Biochemist: The target is a carbonic anhydrase from Entamoeba, and the site mixes greasy side chains with polar and charged ones across helices and loops. How does a minibinder cover the former without stranding the latter away from water?

Target sequence: MTQLTPQQALTFLLDGNNRFVEGKTITYNFEERRKELVNKQEPIATIICCSDSRAPPEYLFNVNFGDIFVVRSAGGVIGQTELGSVEYGVTHLKTPLIVVLSHTSCGACTAACQRAHSENALSAILSDLIPIAEKCNNDIHSTCIQSAVQHAEFLRSNPLLQPLIKQGQCNIVSMIYNIETGKCEVVQ

Starting binder: QLNLEKLSDDDPDVRQAKRLLRLLEEFAKGAGLHKPGEATKKVVEEMWEEAQALLERIEKRQKKN

Computed backbone of the complex, before any changes:
């Protein structure tokens, strides 16, 4: 076998999150790792998540440099460049796992539930999330969870990703990070 | 004895063996800090068996050359 399985990658990330929750994290030598990676990277997962400053996936999963390929936007919304970045992580870097990670108390989800005013490019964030908020009867917590689920479903239909998922070379999971407890949990 | 650091990453078996061994080292460091769950223990055992199989395959190719 010449590639990590999706389950191996997922277990590695969840093990790191367990350390994060308990405050018993590995302390890495970042200088040493940085030098090791000058000419290569082989991440185990592509993470697409919200840009919220409270939710950096490297800390949440207690990983070293080079372990994850990270795509971030407000609300975790997937526009063309975010989509291209996810495609790159899977098709060029061969990550066996895509994690669509939302978090509790997401500001973009909250704004969507409240139908906050937005203009210019910012309106693209709310236009993605408002239909999800409607499905959730404007419950903020449910909207946060469903945003990860719906964004994962969007990725599953992508023509570059679909055949790899079907063949078992890649898998997509959706997760929610609970800011109060520190726990990341698979929702689908 | 096999020295993976001197072997080319162009060999997919060498690349995967190095990757598995690095991740296994991180799991071991984590286990020293936080008791791993049963799912983690099972995956670690699986990865270890895979790494050993890869190392045996690589060693066979080195001896033949």

Structural biologist: It begins with two helices. The first lies across the target's L4, F12, I44 and I26, flanked by salt bridges, and the second meets the target's Q8 and T11. Every structure here, and every gain, loss or tie, is computed rather than measured.

Biochemist: Would you keep the L23V candidate or drop it?

Structural biologist: Either way; predicted binding doesn't shift. Leucine, in the binder's first helix, nestles against the target's L4, F12 and I44. The shorter valine misses I44 but retains the others, which apparently suffices. The starting design remains the running best.

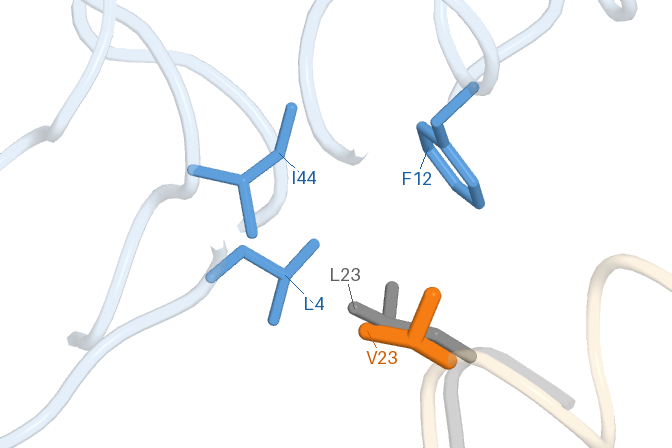
L23V beside the target's L4, F12 and I44, with the old side chain gray, the new one orange and target residues blue. Each close-up shows one of several predicted models, with close polar atoms joined by dashes; the description keeps to bonds found in a majority of the models.

Biochemist: Rate Q16D: helps, hurts, or neutral?

Structural biologist: Neutral, as modelled, so it isn't adopted. This first-helix glutamine rests against the target's T2 and Q3, while aspartate reaches only Q3. That edge of the site seems to tolerate a shorter, charged residue.

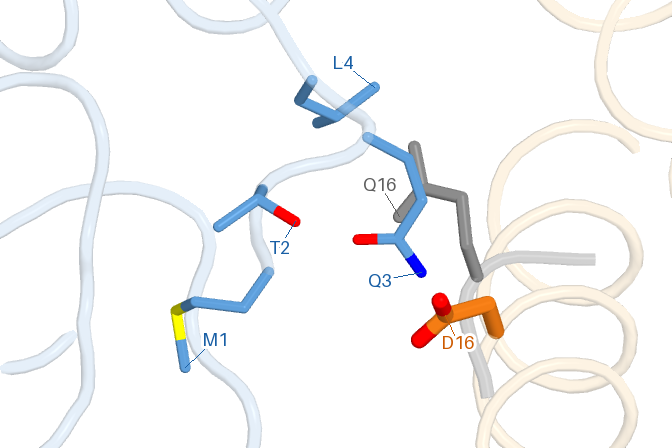
Q16D with the target's M1, T2, Q3 and L4.

Biochemist: Can I order L33F without worrying about losing binding?

Structural biologist: No, predicted binding drops sharply, so leucine stays. From the end of the first helix, it lies along the target's K24, T25 and I26, whereas phenylalanine keeps only K24. The binder's L23 also loses the target's I44. The rigid ring probably fits this loop poorly and disturbs the helix's seating.

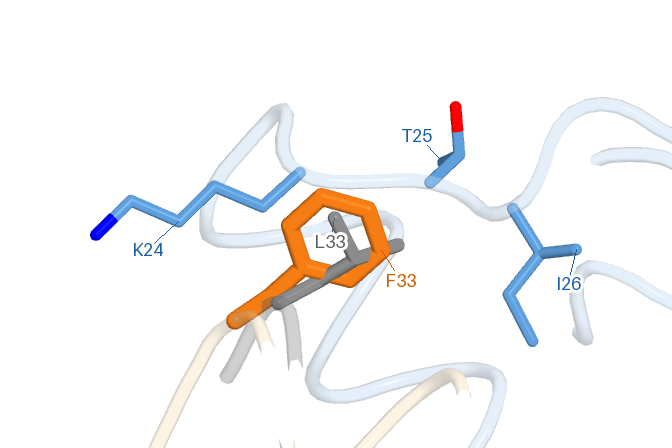
L33F with the target's K24, T25 and I26.

Biochemist: What's your verdict on E50Q: a help, a hindrance, or neither?

Structural biologist: A help, by the predictions, and it becomes the running best. Both side chains hydrogen-bond from the second helix to the target's Q8. Glutamine can donate as well as accept, and may cost less to shield from water than a charged carboxylate. The binder's E26 also gains a hydrogen bond to the target's Y28, but that appeared with Q16D and L33F too, so it hardly explains the gain.

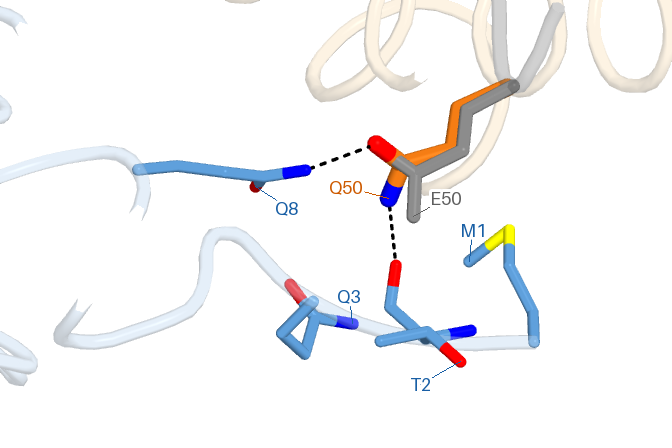
E50Q with the target's M1, T2, Q3 and Q8.

Biochemist: Is the Q16E candidate predicted to bind more strongly?

Structural biologist: No, it appears comparable, and the running best stands. Glutamine now only grazes the target's T2, Q3 and L4. Glutamate leans on Q3 and hydrogen-bonds to the backbone of L4, perhaps merely replacing a bond to water.

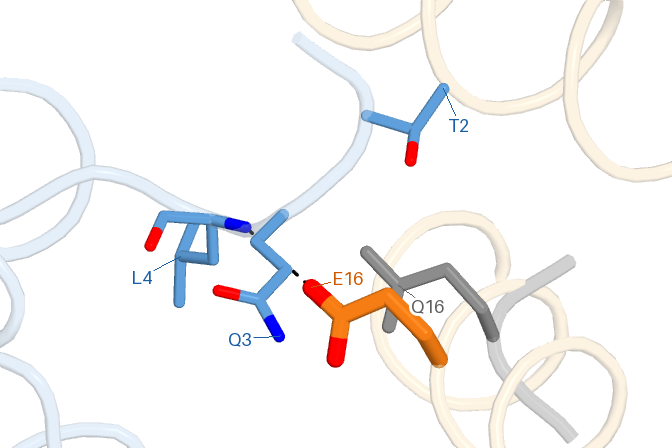
Q16E with the target's T2, Q3 and L4.

Biochemist: Keep V43Q or drop it?

Structural biologist: Drop it; predicted binding suffers badly. This second-helix valine sits against the target's Q8 and T11. Glutamine touches both and adds Q7, but hydrogen bonds vanish between binder T40 and target D15, and between binder E26 and target Y28. I infer that the longer side chain pushes the interface out of position.

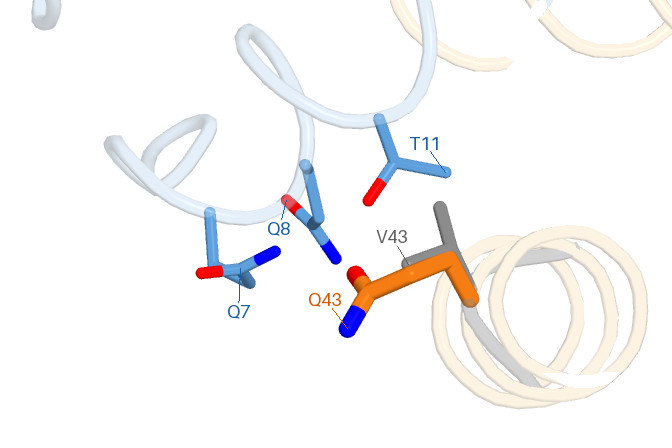
V43Q with the target's Q7, Q8 and T11.

Biochemist: How would you rate L23I?

Structural biologist: Neutral in the predictions, so leucine remains. Isoleucine keeps the target's F12 but loses L4 and I44. Meanwhile the binder's M47 reaches L4, as it did with valine here, and may compensate.

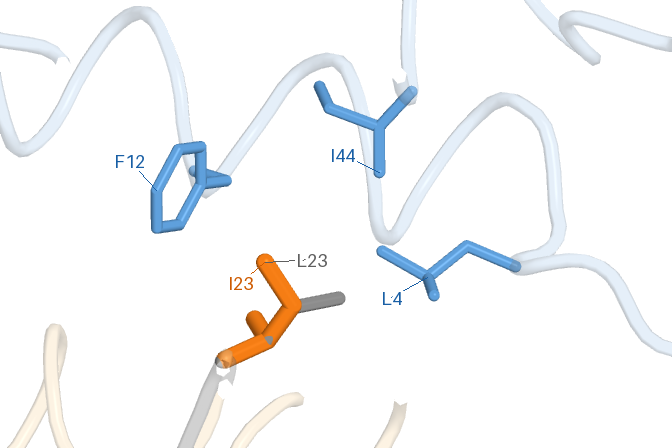
L23I with the target's L4, F12 and I44.

Biochemist: Can I order F27A without losing binding?

Structural biologist: Yes, predicted binding holds steady, though it doesn't displace the running best. The first-helix phenylalanine contacts the target's F12 and D15, while alanine just brushes F12. Losing a whole ring so cheaply suggests that it contributes little overall.

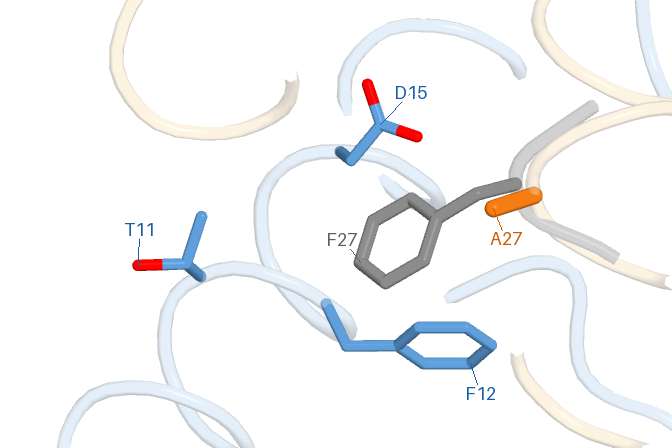
F27A with the target's T11, F12 and D15.

Biochemist: And your verdict on R57I?

Structural biologist: Neither help nor hindrance, as computed, and it isn't carried forward. At this second-helix position, neither arginine nor isoleucine makes lasting contact with the target, so there seems little to gain or lose.

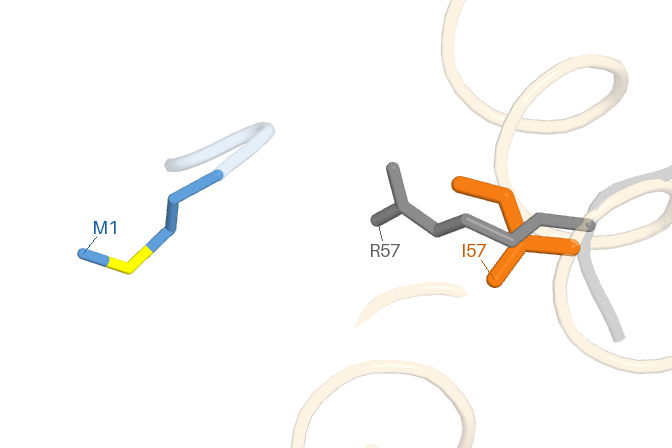
R57I with the target's M1.

Biochemist: Is K29P predicted to bind more strongly?

Structural biologist: No, far more weakly, so lysine stays. It rests against the target's I26, whereas proline makes no consistent contact, and the binder's L33 loses I26 too. Proline lacks the backbone hydrogen a helix needs, so it probably distorts the end of the first helix.

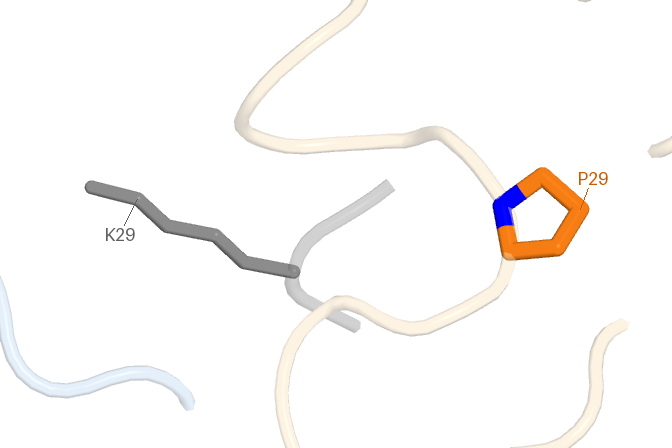
K29P, with the old binder overlaid on the new pose and no target residue near enough to draw.

Biochemist: Would you keep R15K or drop it?

Structural biologist: Either way; modelled binding is level, and arginine is retained. Both residues form a salt bridge from the first helix to the target's E42, so either positive group seems to serve.

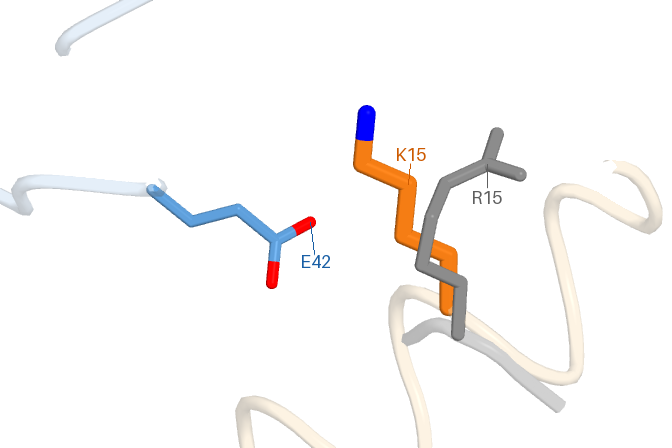
R15K with the target's E42.

Biochemist: Does R22L help, hurt, or come out neutral?

Structural biologist: It's predicted to be neutral, leaving the running best unchanged. This first-helix arginine pairs with the target's D67 but also lies against its positive R33. Leucine gives up the salt bridge and only skims R33. The lost attraction and the relieved repulsion may cancel.

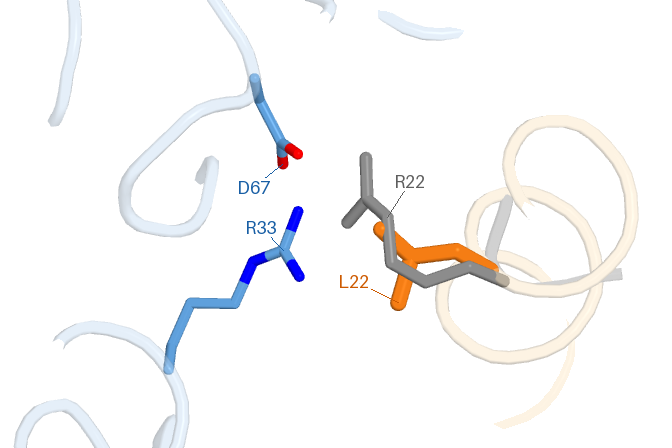
R22L with the target's R33 and D67.

Biochemist: Can I order Q50I without worrying about binding?

Structural biologist: No, binding is expected to drop, so we keep glutamine. Isoleucine touches the target's T2 but cannot hydrogen-bond to its Q8. Since glutamine also outdoes glutamate, this position seems to want hydrogen bonding without a charge.

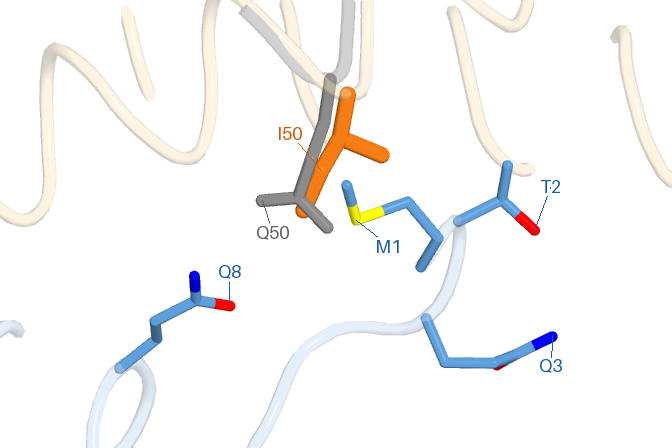
Q50I with the target's M1, T2, Q3 and Q8.

Biochemist: Is F27L a help, a hindrance, or neither?

Structural biologist: A predicted help, and the new running best, with Q50 carried along. Leucine stays against the target's F12 and leaves its D15, which the binder's T40 now lies against. The binder's E46 also hydrogen-bonds to the target's Q8. Alanine produced both of those shifts without improving, so leucine's advantage may be that it makes room while still covering F12.

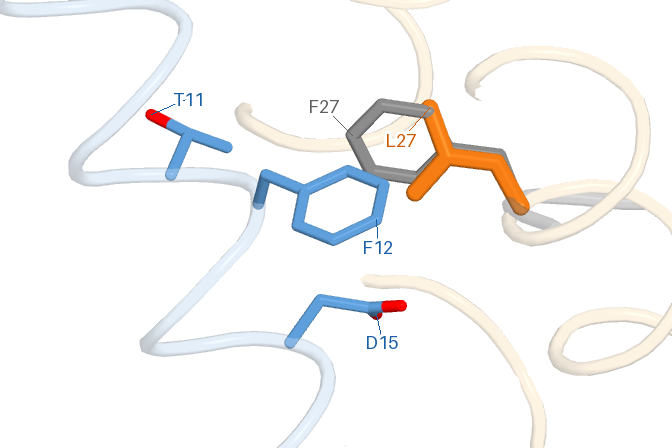
F27L with the target's T11, F12 and D15.

Biochemist: Is V43T predicted to bind more strongly?

Structural biologist: No, it appears comparable, so valine stays. Threonine has nearly the same shape and meets the same target residues, Q8 and T11. Set beside the glutamine result, that suggests size matters more here than polarity.

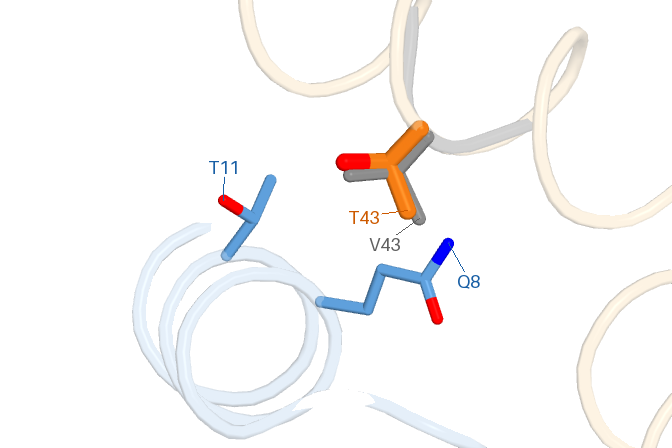
V43T with the target's Q8 and T11.

Biochemist: Would you keep or drop E46Q?

Structural biologist: Either way; computed binding doesn't move, and glutamate remains. Both hydrogen-bond from the second helix to the target's Q8. The same substitution helped at binder position 50, and the contacts don't explain the difference.

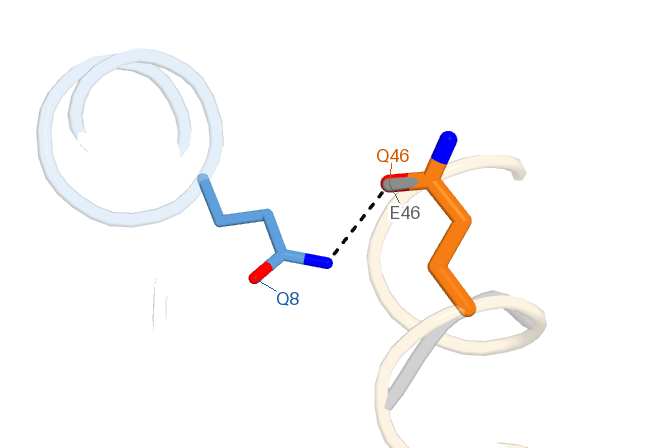
E46Q with the target's Q8.

Biochemist: What's your rating of L20F?

Structural biologist: Neutral, according to the predictions, so it isn't adopted. This first-helix leucine scarcely reaches the target's T2 and L4. Phenylalanine lies against T2, Q3 and L4, but the binder's Q50 loses T2, so one contact may simply be traded for another.

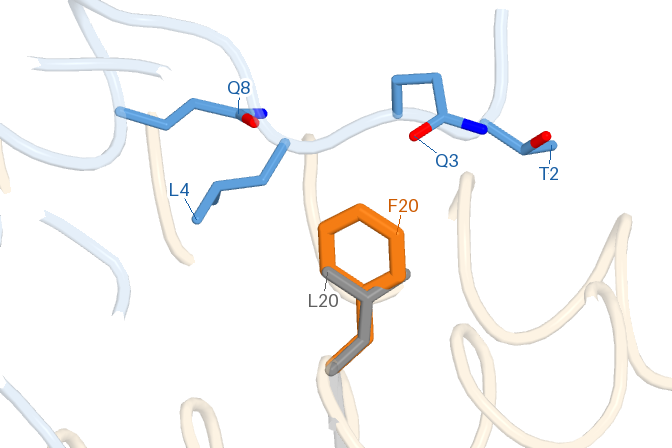
L20F with the target's T2, Q3, L4 and Q8.

Biochemist: Which design comes out best overall?

Structural biologist: The one carrying E50Q and F27L. It is predicted to bind better than the start, and its interface is modelled with confidence.

Final binder: QLNLEKLSDDDPDVRQAKRLLRLLEELAKGAGLHKPGEATKKVVEEMWEQAQALLERIEKRQKKN

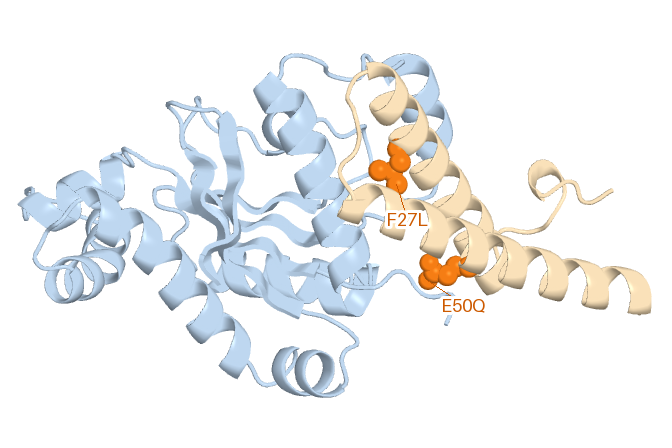
The final complex, with the target pale blue, the binder pale orange and the side chains that differ from the start as orange spheres.

Biochemist: So what does this target want from a binder?

Structural biologist: The predictions favor moderately sized aliphatic side chains on its greasy patches: binder L23 and L27 against the target's F12, and binder L33 along the loop bearing K24 and I26. Beside the target's Q8, they favor a compact valine or threonine at binder position 43 and an uncharged hydrogen-bonding glutamine at 50. Either arginine or lysine at binder position 15 pairs with the target's E42, while binder positions 16, 20, 22, 46 and 57 tolerate the substitutions tried. The things they warn against in the binder are an aromatic ring at 33, proline at 29, a long side chain like glutamine at 43, and a nonpolar residue like isoleucine at 50.